A leucine on an exposed loop, just after a run of positively charged residues, is the landmark of this site on a bacterial phage tail protein. Beside it, β-strands present a mix of hydrophobic and charged side chains to a helical minibinder of 70 residues. Every structure and outcome here is a computed prediction, untested by experiment.

Target sequence: MKSGDIRECSINNRLFDVVTGSDVTFRTSGYQNETEATGNGGIHVTQRRKLGGFDGLPVLLDHDRGDLEFLQAAADSGDKVPCYLTLVDGTTYRGDLVIVDVLDANTGTGQVEITASGPKFEQI

Starting binder: SDEEDERFKKFIPYLRFRIKLLRKKGSGKKTKKKIKQLKQKLIEEYERDPSTAEKFAEQLKKLKEKEKQQ

Here is the predicted structure of the unmutated complex.
Amino acid sequence: MKSGDIRECSINNRLFDVVTGSDVTFRTSGYQNETEATGNGGIHVTQRRKLGGFDGLPVLLDHDRGDLEFLQAAADSGDKVPCYLTLVDGTTYRGDLVIVDVLDANTGTGQVEITASGPKFEQI
Amino acid sequence: SDEEDERFKKFIPYLRFRIKLLRKKGSGKKTKKKIKQLKQKLIEEYERDPSTAEKFAEQLKKLKEKEKQQ
């Protein structure tokens, strides 16, 4: 699990501003090796796949662009959509993710929290 | 792989439905925390053994059948 200041994100080819100062965590995809002792004192190594994505990413909406409807449609599709995160230092992570949750916009703040997951989400 | 992709396609609808059920029970900070914990739990379970997606698919069918009985 990684954290850092995120400047912006792209969800289904639309760019969103991310609320600054948020302590947002995200996960890169990959494999994790697990070792298990066998009954004869040997070692068995198993690779376990780890999903990538982000959890509760707070994005700012532009209602004139129909951003809420756009995000809800991506979520309702259930399909993987192209996403990336760009951190303030320029580091970018990319992958095809399914939008798992779009937590209600606070109409007073114009933002929603997005959760997305996929089998591939890596630094580029 | 195609097998991994098929398992992911079974896992995600289950995750989304479980979140939907929690959102029906309430809103606010307590419900948000429960949803975050549920997401983390189910993702970790899937990562540990992706074949559990088959179990999740069967459980989803049962949950949807119960929802229709209303």
């Amino acid at each position: 699990m990684k954290s850092g200041d995120i400047r912006e994100c792209s969800i289904n080819n639309r760019l969103f501003d991310v609320v600054t100062g948020s302590d947002v965590t995200f996960r890169t995809s990959g494999y994790q090796n697990e070792t298990e002792a066998t009954g004869n004192g040997g070692i068995h190594v198993t690779q376990r796949r780890k999903l990538g994505g982000f959890d509760g990413l707070p994005v700012l909406l532009d209602h004139d662009r129909g951003d809420l409807e756009f995000l809800q449609a991506a979520a309702d599709s259930g399909d993987k959509v192209p996403c990336y995160l760009t951190l303030v230092d320029g580091t970018t992570y990319r992958g095809d993710l399914v939008i798992v949750d779009v937590l209600d916009a606070n109409t007073g703040t114009g933002q929603v929290e997005i959760t997305a997951s996929g089998p591939k989400f890596e630094q580029i | 792989s195609d097998e991994e992709d098929e398992r992911f396609k079974k896992f995600i609808p289950y995750l989304r439905f479980r979140i939907k059920l929690l959102r029906k029970k309430g809103s606010g900070k307590k419900t948000k925390k429960k949803i975050k914990q549920l997401k983390q739990k189910l993702i970790e379970e899937y990562e540990r053994d992706p074949s559990t997606a088959e179990k999740f698919a069967e459980q989803l069918k049962k949950l949807k059948e119960k929802e229709k009985q209303q």

Each candidate carries one or two swaps in the binder and is compared with the baseline, the best design up to that point.

Problem: What happens when Lys32Arg puts a different positive side chain in the binder's second helix?

Solution: Predicted binding is unchanged. Like lysine, arginine lies against the target's Leu103 and forms a salt bridge with its Glu113. The two appear interchangeable here, and the baseline keeps lysine.

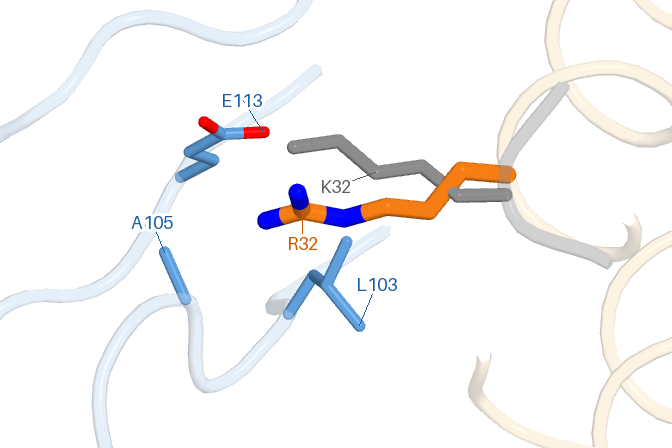
Lys32Arg near the target's Leu103, Ala105 and Glu113, with the old side chain gray, the new one orange and target residues blue. Throughout, dashed lines are the polar contacts of just the one model drawn; some don't hold up in repeat predictions, and the text doesn't count them.

Problem: How does the charge reversal Glu47Lys, near the end of the second helix, affect the design?

Solution: Predicted affinity falls, and the candidate has no reliable bound arrangement. Glu47 pairs with the target's Arg27, rests against its Lys50 and hydrogen-bonds to the backbone of its Leu51. Lysine presumably brings repulsion to this positive patch, and it cannot accept a hydrogen bond. Glutamate stays.

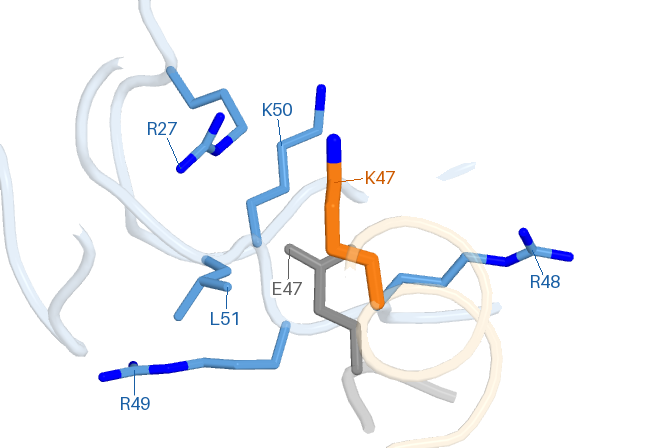
Glu47Lys beside the target's Arg27, Lys50 and Leu51.

Problem: What does Lys39Arg do in the middle of the second helix?

Solution: Predicted binding is improved. Arginine keeps the salt bridge to the target's Asp55 and the contact with its Thr115, though lysine's hydrogen bond to that threonine disappears. The binder's Ile19 also settles against the target's Val100. The broader arginine tip may seat the helices better across the strands. This candidate becomes the baseline.

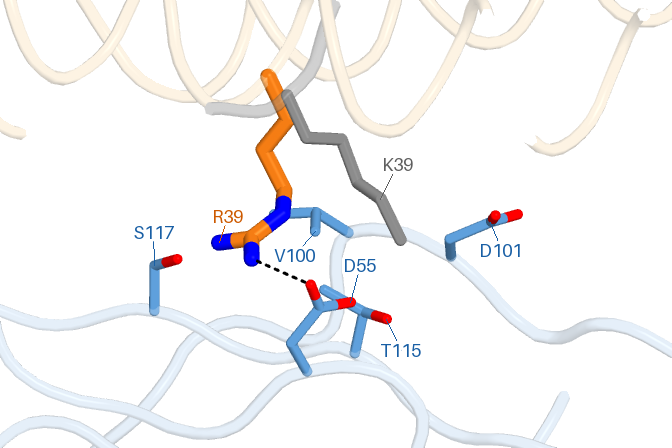
Lys39Arg with the target's Asp55, Asp101, Thr115 and Ser117.

Problem: What follows from Phe8Ala in the first helix?

Solution: The result is a predicted loss. The phenylalanine ring nestles among the target's Leu51, Lys80, Val98, Gly118 and Pro119, whereas alanine reaches only Pro119. The binder's Asp5 and Ile12 pick up contacts, but its Arg16 loses a hydrogen bond to the backbone of the target's Ile99. A methyl group probably leaves too much of this largely nonpolar pocket empty, so Phe8 is retained.

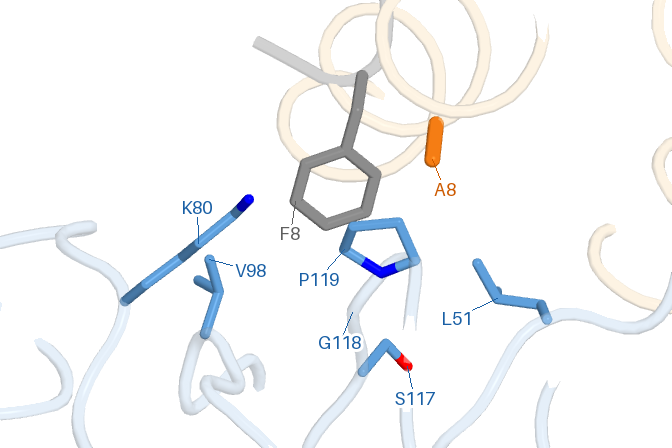
Phe8Ala among the target's Leu51, Lys80, Val98, Gly118 and Pro119.

Problem: How does an uncharged aromatic fare in the swap Glu47Tyr?

Solution: Predicted affinity falls sharply, with no dependable placement of the binder. In this baseline, Glu47 forms salt bridges with the target's Arg27 and Lys50 and keeps its hydrogen bond to the Leu51 backbone. Since neither tyrosine nor lysine replaces it, the negative charge itself is likely what matters. The swap is dropped.

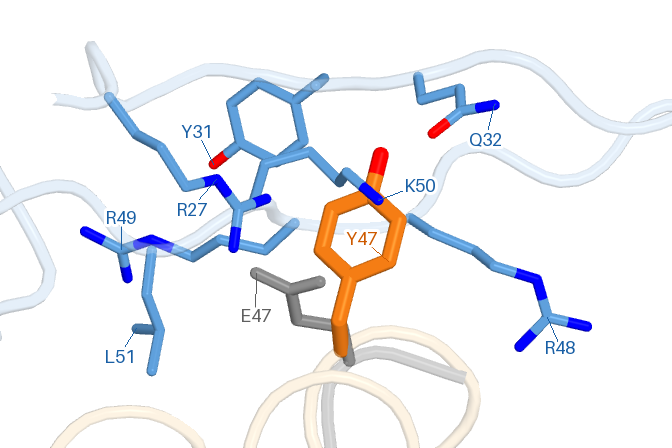
Glu47Tyr overlaid on the baseline's pose, near the target's Arg27, Arg49, Lys50 and Leu51.

Problem: What is the effect of Arg23His, toward the end of the first helix?

Solution: There is a predicted gain. Arginine forms a salt bridge with the target's Asp101 and touches its Leu103, while histidine leans on its Val102 instead. The binder's Lys32 also lets go of the target's Leu103 and Glu113. These contacts do not explain the gain, although a compact side chain may fit this edge more easily. His23 joins the baseline.

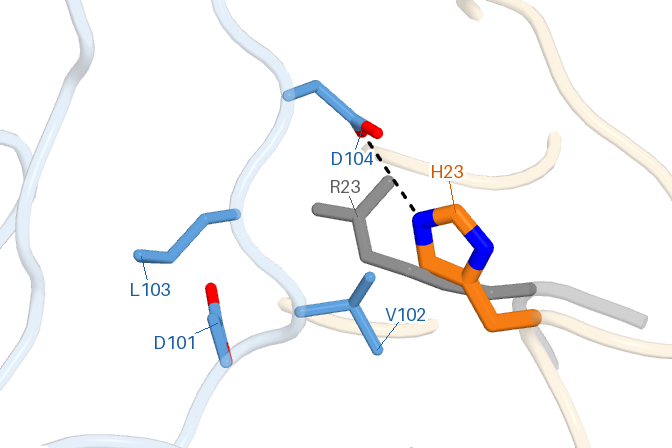
Arg23His alongside the target's Asp101, Val102 and Leu103.

Problem: With His23 in place, what does Lys32Arg do?

Solution: Predicted affinity holds level. Lys32 has no persistent partner in this baseline, and arginine reaches the target's Leu103. That added contact apparently counts for little, and lysine remains.

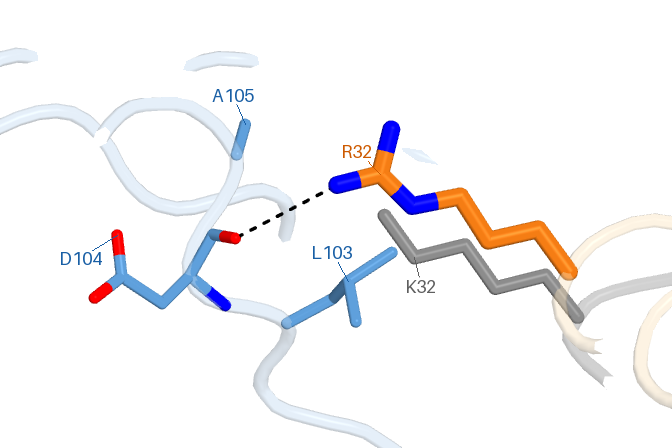
Lys32Arg near the target's Leu103, Asp104 and Ala105.

Problem: What comes of making Arg39Tyr and Ile43Arg together, one turn apart on the second helix?

Solution: Predicted affinity rises. Tyr39 gives up arginine's salt bridges to the target's Asp55 and Asp101 and lies against its Thr115 and Ser117. Where Ile43 only grazes the surface, Arg43 takes over the pairing with Asp55 and contacts the target's Leu51 and Arg27, despite sharing the latter's charge.

Elsewhere, the binder's Phe11 and Lys32 gain contacts, its Ile12 and His23 lose some, and its Arg16 shifts a backbone hydrogen bond from the target's Ile99 to Asp76. The pair plausibly covers more surface while keeping Asp55 partnered, but neither swap can be credited alone. Both enter the baseline.

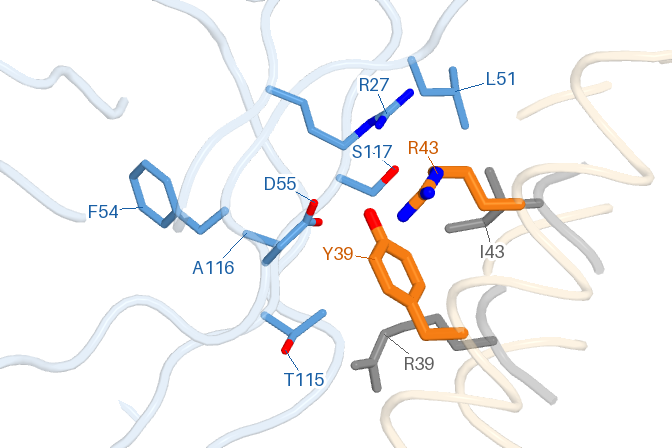
Arg39Tyr and Ile43Arg with the target's Arg27, Leu51, Asp55, Thr115 and Ser117.

Problem: What happens when Lys9Tyr in the first helix accompanies Tyr39Arg in the second?

Solution: Predicted binding is greatly reduced, and no trustworthy complex emerges. Lys9 has no regular target contact to lose, but Tyr39 covers the target's Thr115 and Ser117. Arginine served at position 39 beside Ile43; beside Arg43 it may crowd positive charge around the target's Asp55. With both swaps made at once, the cause is uncertain. Neither is kept.

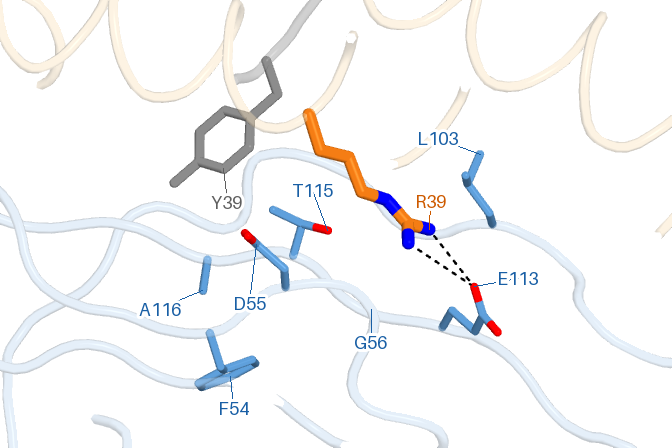
Tyr39Arg near the target's Asp55, Glu113 and Thr115.

Problem: What if Lys9Tyr is paired with Lys32Arg?

Solution: Predicted binding is unchanged. Tyr9 rests on the target's Lys80 and hydrogen-bonds to its backbone, and the binder's Asp5 pairs with that same lysine. Arg32 keeps the contact with the target's Leu103 but lacks the hydrogen bond that Lys32 now makes to the backbone of the target's Ala105. The binder's Arg16 trades the target's Asp76 and Gly78 for Ile99.

The baseline stands. Because Tyr9 is tolerated here, Tyr39Arg is the likelier source of the previous loss.

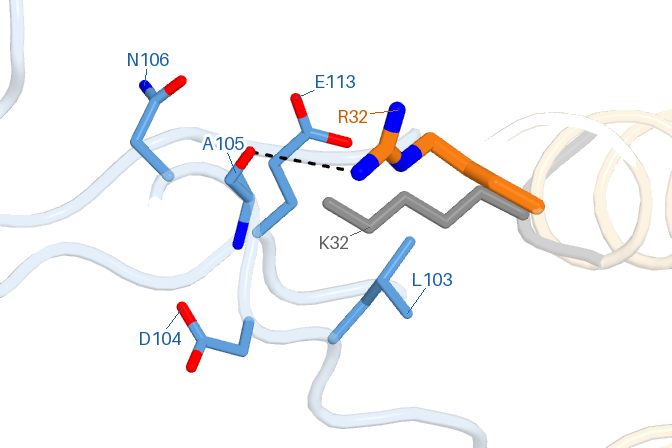
Lys32Arg with the target's Leu103, Ala105 and Glu113.

Problem: How does the design respond to Tyr39Gly, which removes the side chain?

Solution: Predicted affinity falls. Glycine makes none of the ring's contacts with the target's Thr115 and Ser117, and the binder's Ile19 comes away from the target's Val100. Lost packing is a likely cause, and glycine may also loosen the helix. Tyr39 stays.

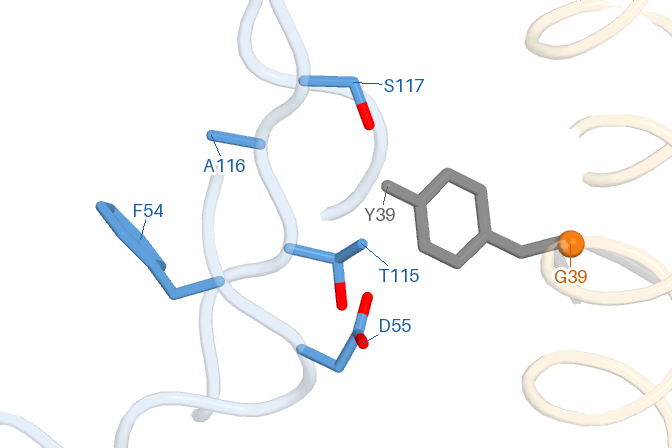
Tyr39Gly over the target's Asp55, Thr115 and Ser117.

Problem: What does His23Arg do in the present baseline?

Solution: It brings a predicted loss. His23 now hydrogen-bonds to the target's Asp101. Arginine turns that into a salt bridge and adds contact with the target's Leu103, while the distant binder residue Glu4 stops resting against the target's Arg49. The longer side chain may nudge the whole helix, though the local contacts give no clear reason. Histidine is retained.

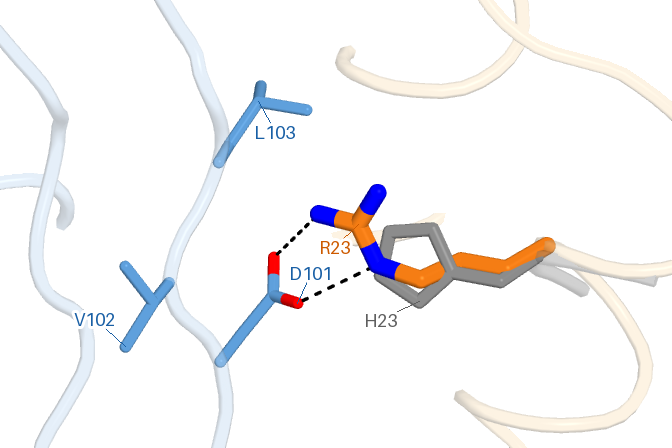
His23Arg next to the target's Asp101, Val102 and Leu103.

Problem: How does a hydrophobic swap, Lys32Leu, play out?

Solution: Predicted binding is reduced. Leucine still touches the target's Leu103 but cannot hydrogen-bond to the backbone of its Ala105. Arginine also lacks that bond without penalty, so the better inference is that this position suits a long, positive side chain near the target's acidic residues. The baseline keeps Lys32.

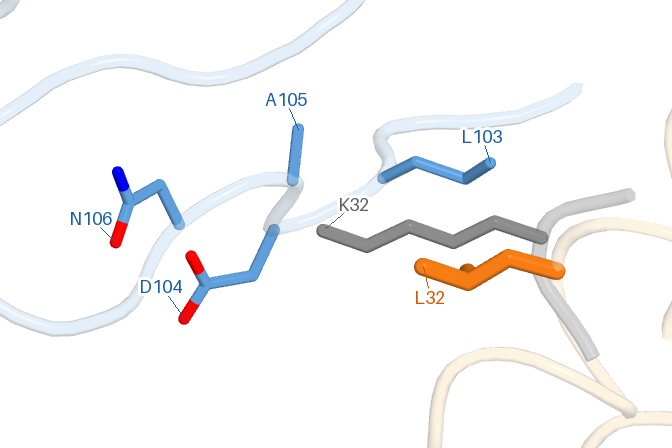
Lys32Leu beside the target's Leu103, Asp104 and Ala105.

Problem: What does Thr52Val do in the third helix?

Solution: Predicted affinity stays about the same. Neither side chain makes lasting contact with the target, so exchanging a hydroxyl for a methyl probably goes unfelt at the interface. The swap is not adopted.

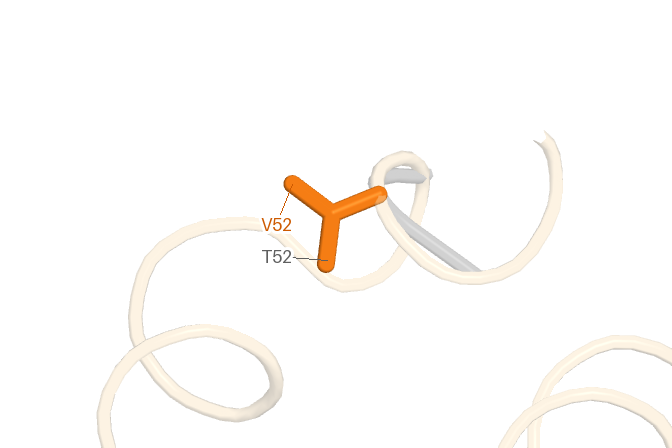
Thr52Val, with no target residue close enough to draw.

Problem: And Lys61Ala, farther along the third helix?

Solution: There is no predicted gain or loss. Neither lysine nor alanine engages the target, and the charge here seems dispensable for the modelled interaction. The baseline is left as it is.

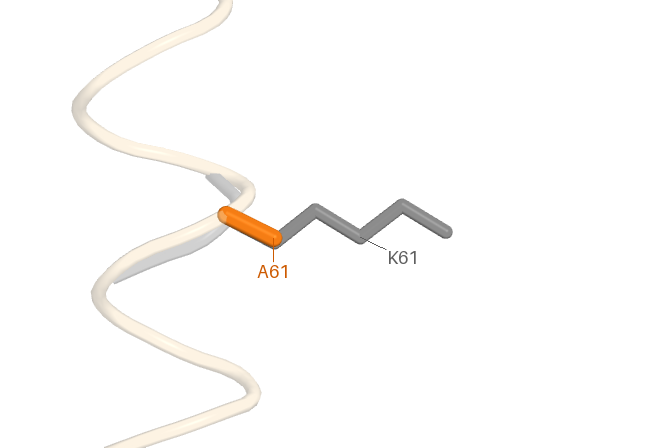
Lys61Ala, with no target residue within drawing range.

Problem: What results from combining Lys9Tyr with His23Arg?

Solution: Predicted affinity falls. Tyr9 hydrogen-bonds to the target's Asp79 and to the backbone of Lys80, which also pairs with the binder's Asp5. Arg23 again meets the target's Asp101 and Leu103, while the binder's Arg16 loses the target's Asp76 and Gly78. His23Arg alone is already unfavorable, and the new tyrosine contacts do not appear to compensate. Both swaps are set aside.

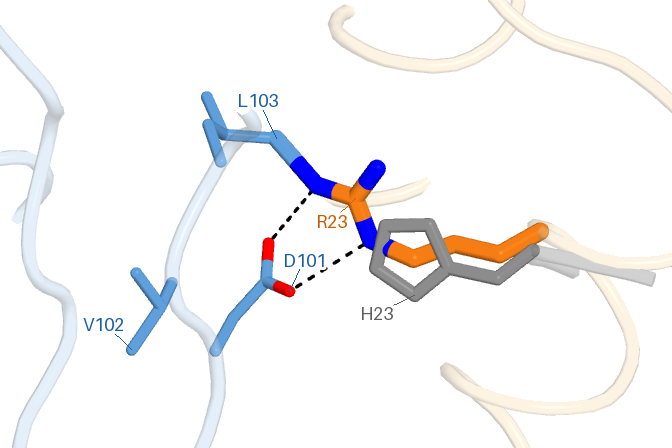
His23Arg with the target's Asp101, Val102 and Leu103.

The best design overall differs from the start by Arg23His, Lys39Tyr (by way of arginine) and Ile43Arg. Its predicted binding is greatly improved, and its interface is modelled with confidence.

Final binder: SDEEDERFKKFIPYLRFRIKLLHKKGSGKKTKKKIKQLYQKLREEYERDPSTAEKFAEQLKKLKEKEKQQ

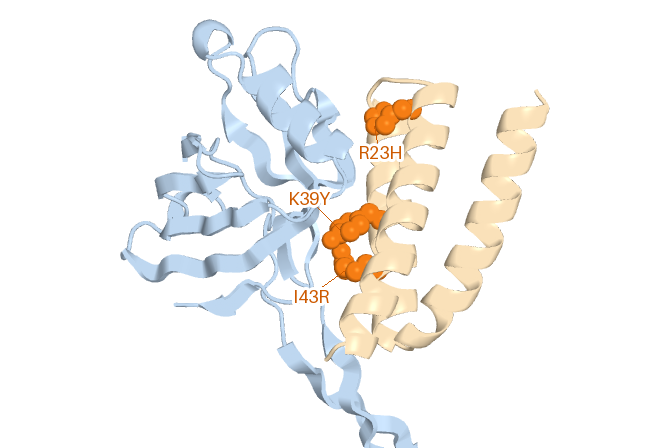
The whole final complex, with the target pale blue, the binder pale orange and side chains that differ from the start as orange spheres.

For this target, the predictions favor a large hydrophobic ring at binder position 8, filling the pocket around the target's Leu51, Val98 and Pro119, and glutamate at 47, facing the target's Arg27 and Lys50. They favor tyrosine at 39 over the target's Thr115 and Ser117, together with arginine at 43 to partner its Asp55. Histidine suits position 23 near the target's Asp101, and either lysine or arginine suits 32 near its Leu103. The binder's Phe11, Ile12, Leu15, Arg16, Ile19 and Tyr46 also line the modelled interface, although no swap tests them.

The predictions argue against removing the acid at 47, shrinking 8 or 39, and placing arginine at 23 or leucine at 32. Arginines at both 39 and 43 are probably best avoided as well. The swaps tried at 9, 52 and 61 show no predicted benefit.